User: Which surface of the target does this nanobody cover?

Reply: A patch of strands and loops on an SMP-30/gluconolactonase/LRE family protein from Chloroflexota, mixing nonpolar and charged side chains. All structures and outcomes here are computed, not measured.

User: Here are the sequences, each numbered sequentially.

Target: MEVAPLHTRVEKQIQTAAGEIVLESHGGFPKDESNLYLLGADGKVIWKAEKPDPRTLYSRIKLNDDYTLSTYTINGHLCELDLKTGKIISSSSLS

Starting nanobody: EVQLVESGGGTVQPGGSLRLSCEVSGTISSNKLMGWDRQAPGKQRELVATIASSGRLIYADSVKGRFAISRDKDKNTVYLEMNNLKPEDTAVYYCDVIGTSLVTGLPVISWGQGTQVTVSS

Predicted starting complex, target first:
């Protein structure tokens, strides 16, 4: 699926049966929004990922074997997300 | 095709209990994460509880100690036991699941249609 980015460029896509998990590059992305989101097959955003801090953005994502999403923010949070909803299951600071 | 059928919602008085059920069927295997979220009128959908295939349990802080998530041994039905219900628990409760599509081999996410839970005096 070809994705039109919201603000910057697509850094990573993870394909699902019905859409795409999209991470946009954080450089230049508005910090009051989320650069990680689930896009449906119709191109509409299903959810925007919850952030551990309203002023940070995600820099990396990895889909785990149990279908949780491991994520890392530019300000040093490591988060596990519930892929079904984009909500944080667990969060820790690596600072 | 993945289908989720929720049941068990209704109206109860504060302090009451309800048990929600959600049965998953269709072209999905390895139900890796199963859970519940909810949406009250005018509010964003929020996580309530999740159970992983490992047996790991995750609850929202607002429901810890009052709600319990579980699933049956064949991993096709997930339950939410809701105890000591409060008016702020009033919402549509959605079952959700992620597993592996039998058609594509990719992750598949499905959401139920929702079941209304109303807690009123």
């Amino acid at each position: 699926m070809e994705v039109a980015p919201l603000h910057t460029r697509v850094e990573k896509q993870i394909q699902t049966a019905a859409g795409e998990i999209v991470l946009e590059s954080h450089g230049g992305f508005p910090k009051d929004e989320s650069n990680l989101y689930l896009l449906g097959a119709d191109g509409k955003v299903i959810w925007k990922a919850e952030k551990p801090d309203p002023r940070t953005l995600y820099s990396r994502i990895k889909l785990n074997d149990d279908y949780t999403l491991s994520t890392y923010t530019i300000n040093g949070h490591l988060c596990e997300l519930d892929l079904k909803t984009g909500k944080i299951i667990s969060s820790s600071s690596l600072s | 095709e993945v289908q989720l059928v929720e049941s068990g919602g209704g109206t109860v008085q504060p302090g009451g209990s309800l048990r929600l059920s959600c049965e998953v069927s269709g072209t999905i295997s390895s139900n890796k994460l199963m859970g519940w979220d909810r949406q009250a009128p005018g509010k964003q959908r929020e996580l309530v509880a999740t159970i992983a295939s490992s047996g790991r349990l995750i609850y929202a802080d607002s429901v810890k100690g009052r709600f319990a998530i579980s699933r049956d041994k064949d991993k096709n039905t997930v339950y939410l036991e809701m105890n000591n219900l409060k008016p702020e628990d009033t919402a549509v409760y959605y079952c959700d699941v992620i597993g592996t599509s039998l058609v594509t081999g990719l992750p598949v996410i499905s959401w139920g249609q929702g079941t209304q839970v109303t807690v009123s005096s």

Each mutant carries nanobody replacements made on the running best. Do Gly35 to Arg and Ile109 to Val reduce the predicted hold?

Reply: Yes, the predicted hold is reduced, and no reliable pose emerges. Gly35 in CDR1 has no steady contact, while Ile109 in CDR3 rests against target Leu83 and Lys84. Arginine may crowd its surroundings, or the shorter valine may fit less snugly.

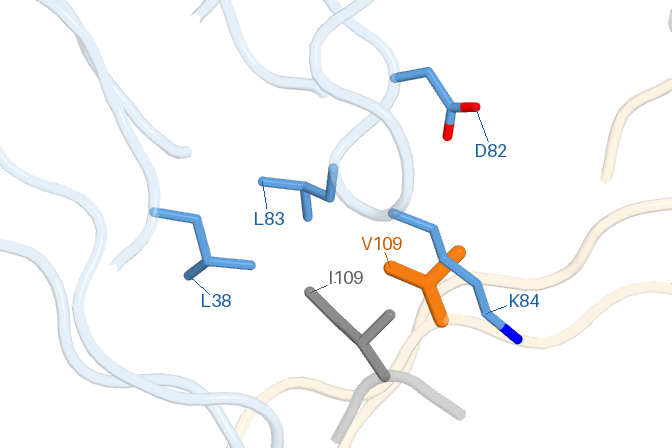
Ile109 to Val near target Leu83 and Lys84, with the old side chain gray, the new one orange and target residues blue. Throughout, dashed lines are the polar contacts of just the one model drawn; only those that persist from model to model count as bonds in the text.

User: Would you keep or drop Arg56 to Leu with Gly99 to Lys?

Reply: Drop it; predicted binding suffers badly and the pose is uncertain. Arg56 in CDR2 forms a salt bridge with target Glu80, which uncharged leucine cannot do. Gly99 in CDR3 only grazes target Tyr67, so the lysine's part is unclear.

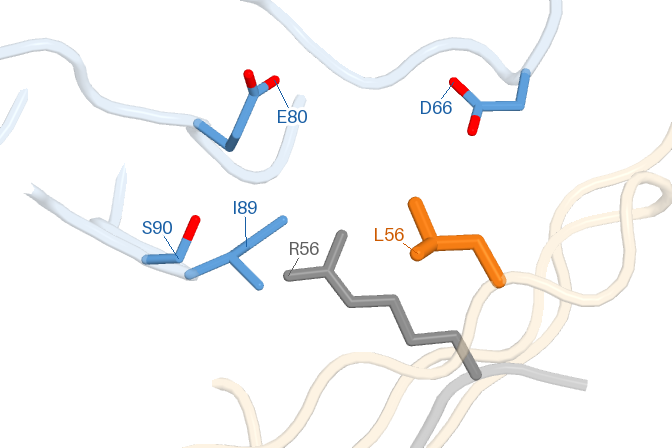
Arg56 to Leu near target Asp66 and Glu80.

User: Is Leu33 to Arg with Leu102 to Glu a gain or a loss?

Reply: A predicted gain, making this the running best. Leu33 in CDR1 lies against target Tyr67. Arginine keeps that contact and adds a salt bridge and a hydrogen bond to target Asp66, the latter to its backbone. Binder Asp37 also pairs with target Lys84, and binder Ser29 and Leu47 reach target Tyr67 and Ile89, respectively. Position 102 in CDR3 makes no steady contact either way, so arginine is the likelier contributor, though it is not isolated.

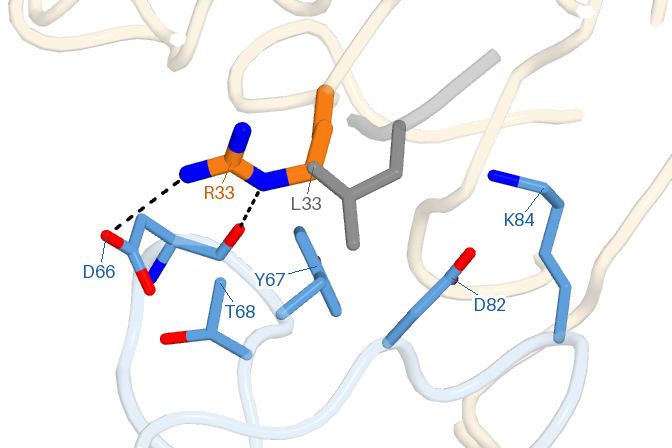
Leu33 to Arg near target Asp66 and Tyr67.

User: Could Arg56 to Asn with Leu106 to Ser cost some grip?

Reply: Yes, the predicted grip loosens sharply, with no dependable pose. Asparagine lacks arginine's reach and charge for target Glu80. In CDR3, little serine probably cannot cover target Gln15, Thr16 and Ala17 as leucine does.

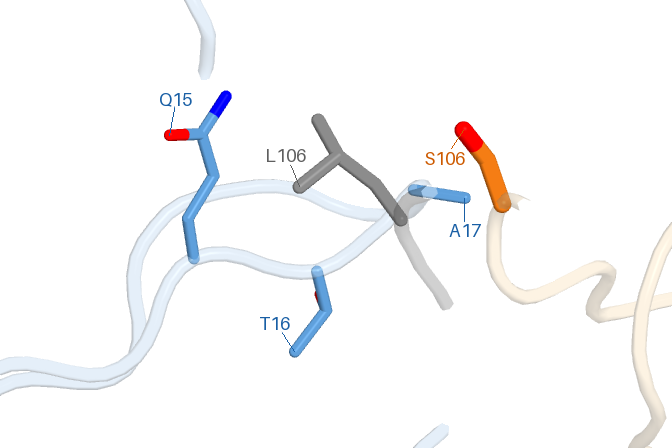
Leu106 to Ser near target Gln15, Thr16 and Ala17.

User: Do Ala52 to Ser and Gly99 to Tyr weaken the hold?

Reply: No, the predicted hold becomes much firmer, and this is now the running best. Direct contacts do not explain it: before and after, position 52 in CDR2 only brushes target Asp66, and position 99 target Tyr67. Elsewhere, binder Asn31 gains a hydrogen bond to the backbone of target Asp65, Pro107 trades target Leu63 for Tyr67, and Ser29 loses its hydrogen bond. Replacing flexible glycine may steady CDR3.

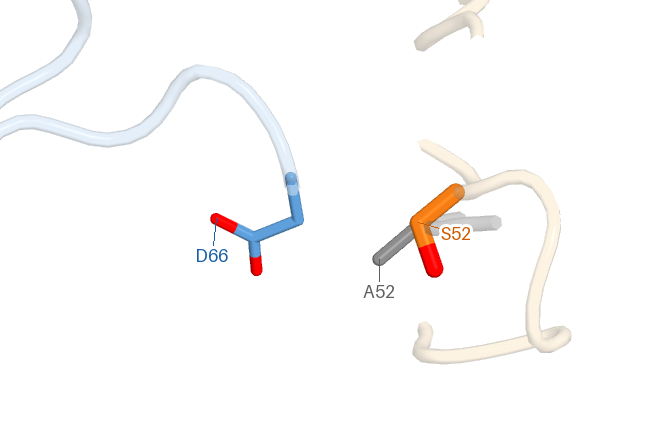
Ala52 to Ser near target Asp66.

User: Keep or drop Ile58 to Met with Ile98 to Glu?

Reply: Drop it; predicted binding falls steeply and no clear pose is found. Ile98 in CDR3 nestles among target Tyr67, Leu83 and Lys84, where burying a charge is probably costly despite the lysine. Flexible methionine may also disturb the contact between Ile58 in CDR2 and target Ile89.

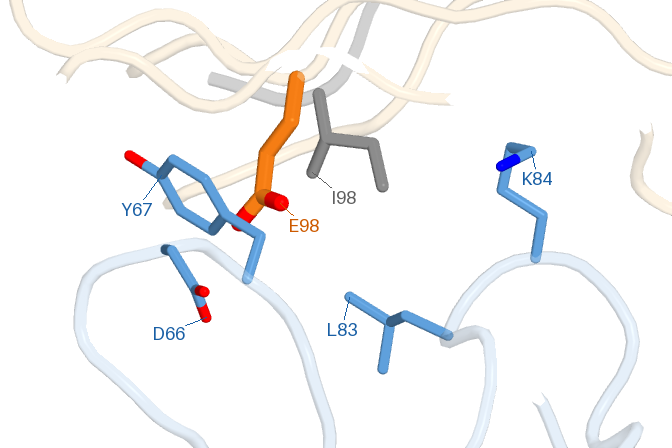
Ile98 to Glu, laid onto the earlier pose, near target Tyr67, Leu83 and Lys84.

User: Gain or loss for Leu106 to Phe with Pro107 to Trp?

Reply: A large predicted loss, without a trustworthy pose. Leu106 covers target Gln15 and Thr16. Pro107 touches target Thr16 and Tyr67 and shares a backbone hydrogen bond with Ala17. Bulky rings may not fit this close approach, and losing proline may relax the loop.

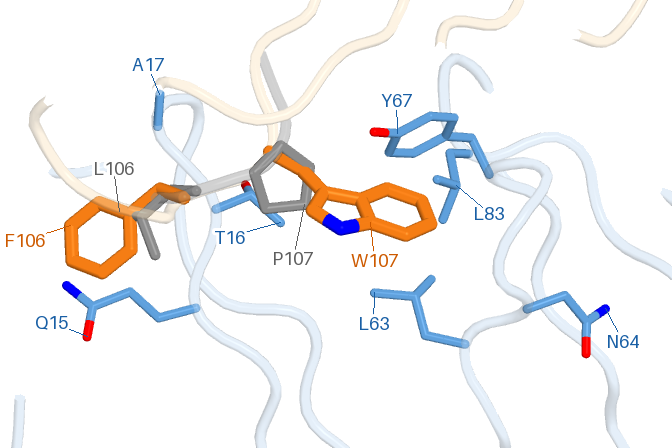
Leu106 to Phe and Pro107 to Trp near target Gln15, Thr16, Ala17 and Tyr67.

User: Could reverting Arg33 to Leu and Tyr99 to Gly loosen the grip?

Reply: Yes, the predicted grip loosens greatly. In the running best, Arg33 lies along target Tyr67, while Arg56 now bridges both target Asp66 and Glu80. Leu33 meets target Thr68 instead, and position 99 still only skims Tyr67. Arg56 loses Asp66, and binder Asn31 loses its hydrogen bonds to target Asp65 and Tyr67. At least one reverted residue seems to support these neighbouring contacts.

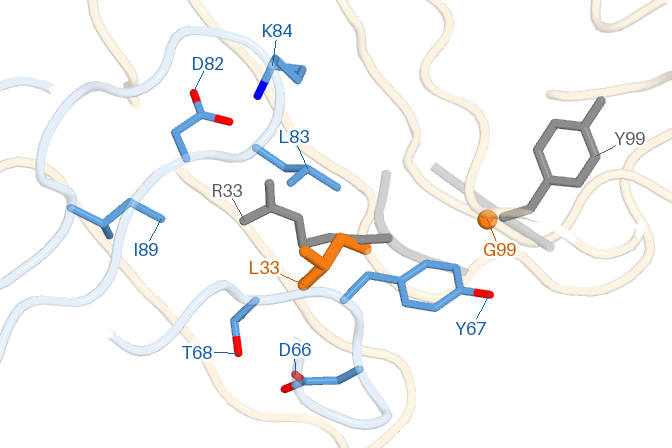
Arg33 to Leu and Tyr99 to Gly near target Asp66, Tyr67 and Thr68.

User: Do Arg56 to Ile and Asp96 to Glu reduce the hold?

Reply: Yes, the predicted hold drops sharply. Isoleucine gives up both salt bridges and hardly reaches target Asp66. In CDR3, Glu96 keeps aspartate's salt bridge to target Lys84 but not its close packing, and binder Ile98 loses target Leu83 and Lys84.

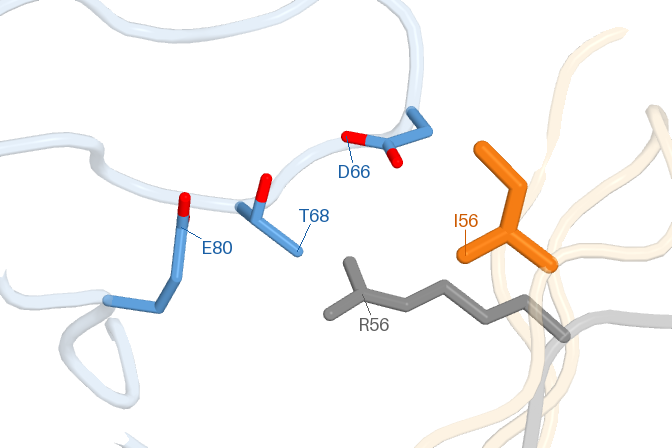
Arg56 to Ile near target Asp66 and Glu80.

User: Would you keep Ser52 to His with Ile98 to Trp?

Reply: Drop it; predicted binding suffers heavily and the pose is unresolved. Tryptophan may be too large for isoleucine's place among target Tyr67, Leu83 and Lys84. Histidine also adds bulk where serine just skirts target Asp66.

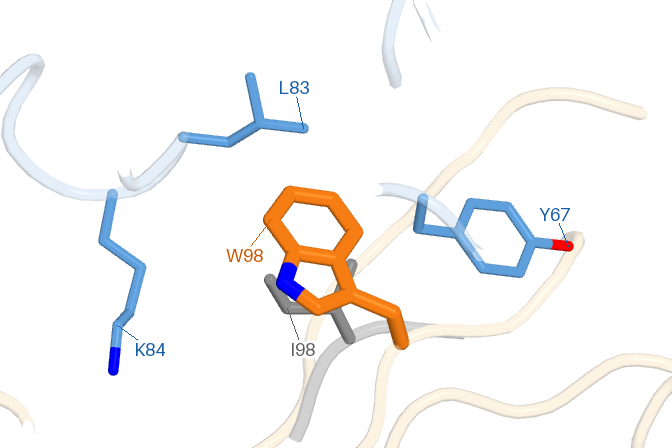
Ile98 to Trp near target Tyr67, Leu83 and Lys84.

User: Is Tyr99 to Arg with Thr100 to Asp a gain or a loss?

Reply: A large predicted loss. Thr100 in CDR3 hydrogen bonds to target Tyr67 through both backbone and side chain. Aspartate touches the ring and keeps a side-chain bond, but loses the backbone one. Position 99 stays marginal, yet binder Asn31 loses its hydrogen bonds and Arg33 leaves Tyr67, suggesting a rearrangement around that ring.

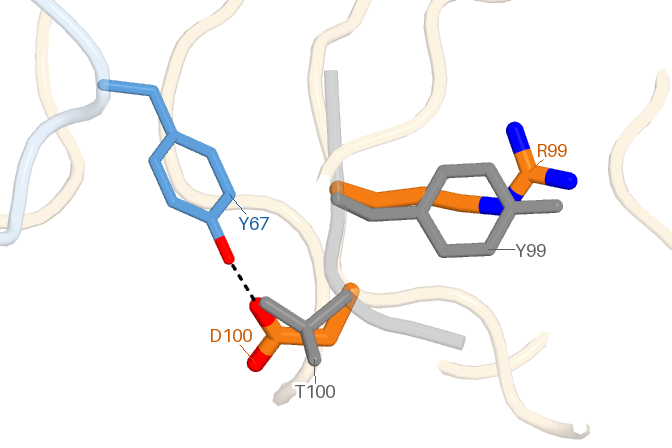
Tyr99 to Arg and Thr100 to Asp near target Tyr67.

User: Could Arg56 to Leu with Asp96 to Arg cost some grip?

Reply: Yes, far less grip is predicted, and no credible pose. Leucine cannot pair with target Asp66 and Glu80, while Arg96 would put a positive charge beside target Lys84, likely turning attraction into repulsion.

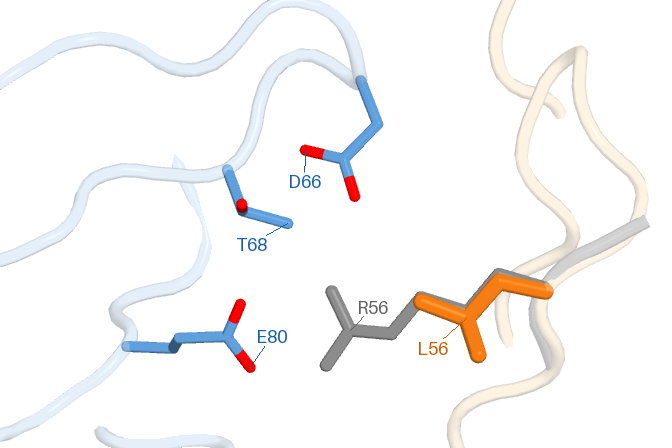
Arg56 to Leu, laid onto the earlier pose, near target Asp66 and Glu80.

User: Do Arg56 to Tyr and Thr100 to Phe weaken the hold?

Reply: Yes, the predicted hold is much weaker, and the pose is unsettled. Tyrosine offers no positive charge to target Asp66 and Glu80, and phenylalanine lacks the hydroxyl that threonine presents to target Tyr67.

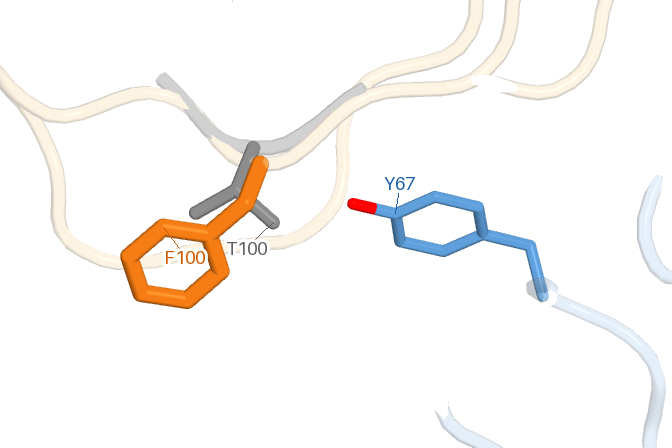
Thr100 to Phe near target Tyr67.

User: Keep or drop Ser29 to Ile with Arg33 to Gln?

Reply: Drop it; predicted binding declines severely, with no convincing pose. Ser29 in CDR1 has only a glancing contact with target Tyr67, whereas Arg33 lies against it. Shorter, neutral glutamine may suit this acid-flanked ring less well, though isoleucine could share the blame.

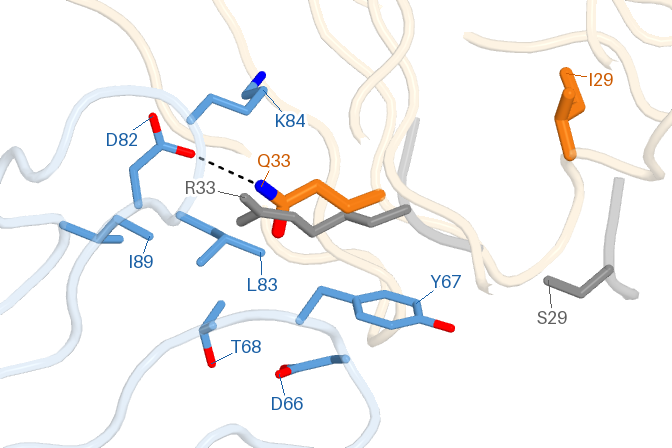
Ser29 to Ile and Arg33 to Gln near target Asp66 and Tyr67.

User: Gain or loss for Arg33 to Thr with Thr100 to Met?

Reply: A predicted loss. Thr33 leaves target Tyr67 and hydrogen bonds to the backbone of target Asp66. Met100 keeps the backbone bond to Tyr67 but exchanges the side-chain bond for nonpolar contact. Binder Leu47 loses target Ile89 and Pro107 loses Tyr67, which the new contacts apparently do not offset.

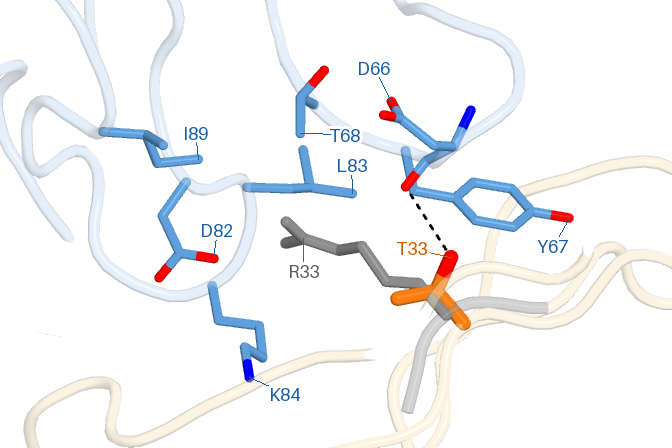
Arg33 to Thr near target Asp66 and Tyr67.

User: Could Asp96 to Glu with Leu106 to Phe loosen the grip?

Reply: Yes, the predicted grip loosens greatly, although Phe106 still covers target Gln15 and Thr16 and Glu96 still bridges target Lys84. Positions 96 and 98 both lose their packing against that lysine, as in the earlier Glu96 mutant, so the extra length may upset the fit.

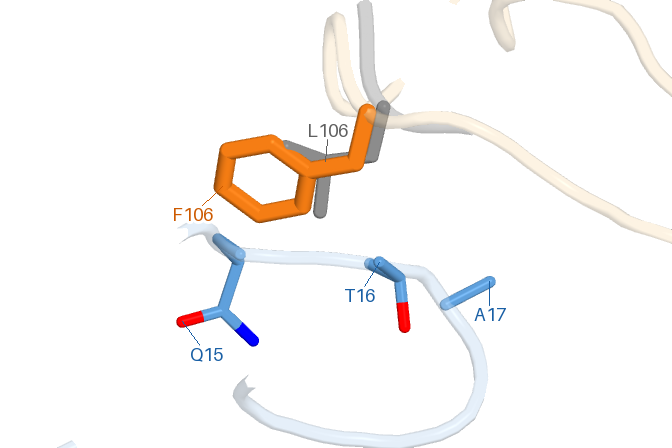
Leu106 to Phe near target Gln15, Thr16 and Ala17.

User: Do Ile98 to Trp and Pro107 to Thr reduce the hold?

Reply: Yes, the predicted hold is greatly reduced, and the binder shifts. Trp98 retains isoleucine's target partners. Thr107 hydrogen bonds to target Tyr67 but loses proline's contact with target Thr16 and its backbone bond to Ala17. Binder Asn31 also loses its hydrogen bonds, and new ones from Arg33 and Arg56 seem not to compensate.

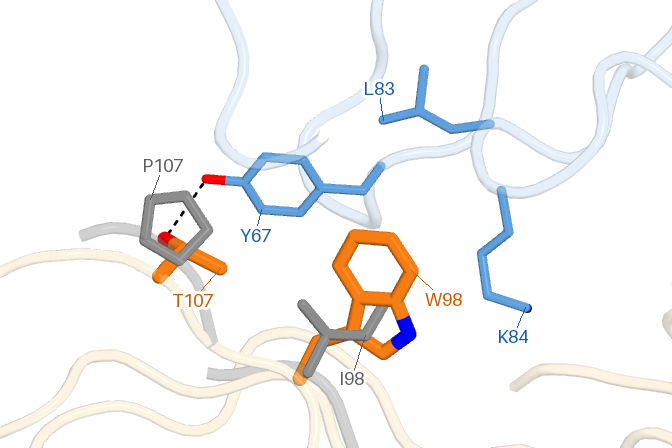
Ile98 to Trp and Pro107 to Thr near target Tyr67, Leu83 and Lys84, with the old binder laid onto the new pose.

User: Would you keep Ser29 to Trp with Ile98 to Phe?

Reply: Drop it; predicted binding suffers badly. Trp29 makes no steady contact where serine grazes target Tyr67. Phe98 keeps target Tyr67 and Leu83 but loses Lys84, and binder Asn31 lets go of target Asp65. A flat ring may fit here less well than branched isoleucine.

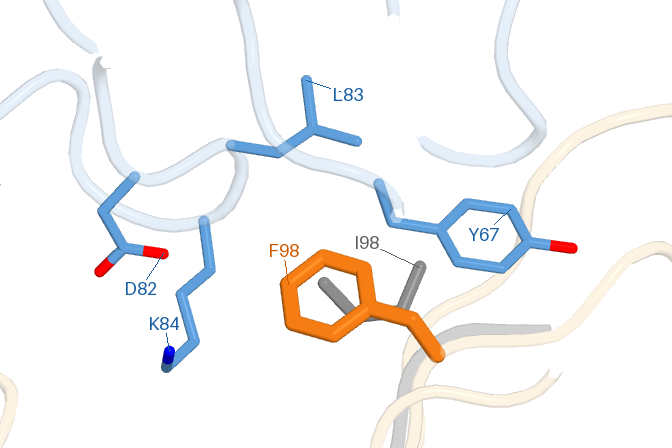
Ile98 to Phe near target Tyr67, Leu83 and Lys84.

User: Is Ser52 to Ala with Leu57 to Ala a gain or a loss?

Reply: Neither; it is a predicted wash, so the running best stands. Position 52 still only brushes target Asp66, and position 57 in CDR2 has no steady contact either way. Binder Gln44 and Leu47 lose target Lys87 and Ile89, respectively, at little apparent cost. This hints that Tyr99 matters more than Ser52 in their shared gain.

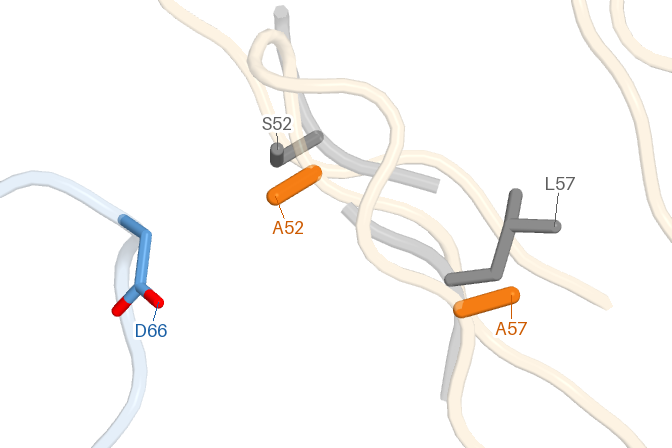
Ser52 to Ala and Leu57 to Ala near target Asp66.

User: Which design is best overall?

Reply: The one carrying Leu33 to Arg, Ala52 to Ser, Gly99 to Tyr and Leu102 to Glu. It is predicted to bind far better than the start, with moderate confidence in its interface.

Final nanobody: EVQLVESGGGTVQPGGSLRLSCEVSGTISSNKRMGWDRQAPGKQRELVATISSSGRLIYADSVKGRFAISRDKDKNTVYLEMNNLKPEDTAVYYCDVIYTSEVTGLPVISWGQGTQVTVSS

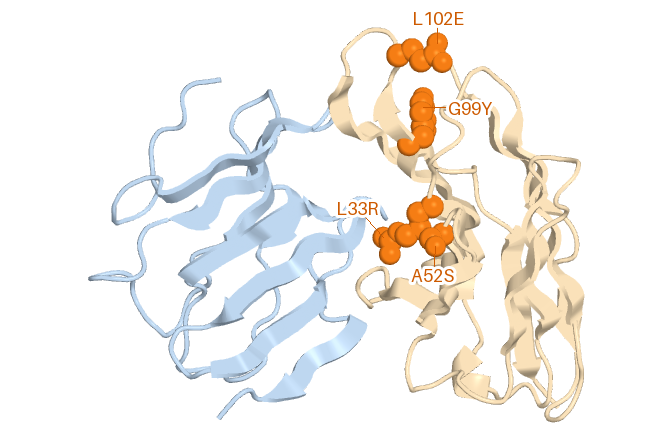
The whole final complex, with the target pale blue, the binder pale orange and side chains that differ from the start as orange spheres.

User: What does this target want from a binder?

Reply: Replacements come in pairs, so individual preferences are inferences. The predictions favor surrounding target Tyr67 with long Arg33, hydrogen-bonding Thr100 and Asn31, and a branched, nonpolar Ile98 that also reaches target Leu83 and Lys84. They favor matched charges: Arg56 for target Asp66 and Glu80, and short Asp96 for target Lys84, with Ile109 alongside. Leu106 and rigid Pro107 suit the target stretch from Gln15 to Ala17, Ile58 covers target Ile89, and Tyr99 may help indirectly.

Positions 52 and 57 appear to tolerate alanine. The predictions argue against neutralizing position 56, lengthening or reversing the acid at 96, putting a charge or an aromatic ring at 98, and replacing Thr100, Leu106 or Pro107 with the side chains tried here.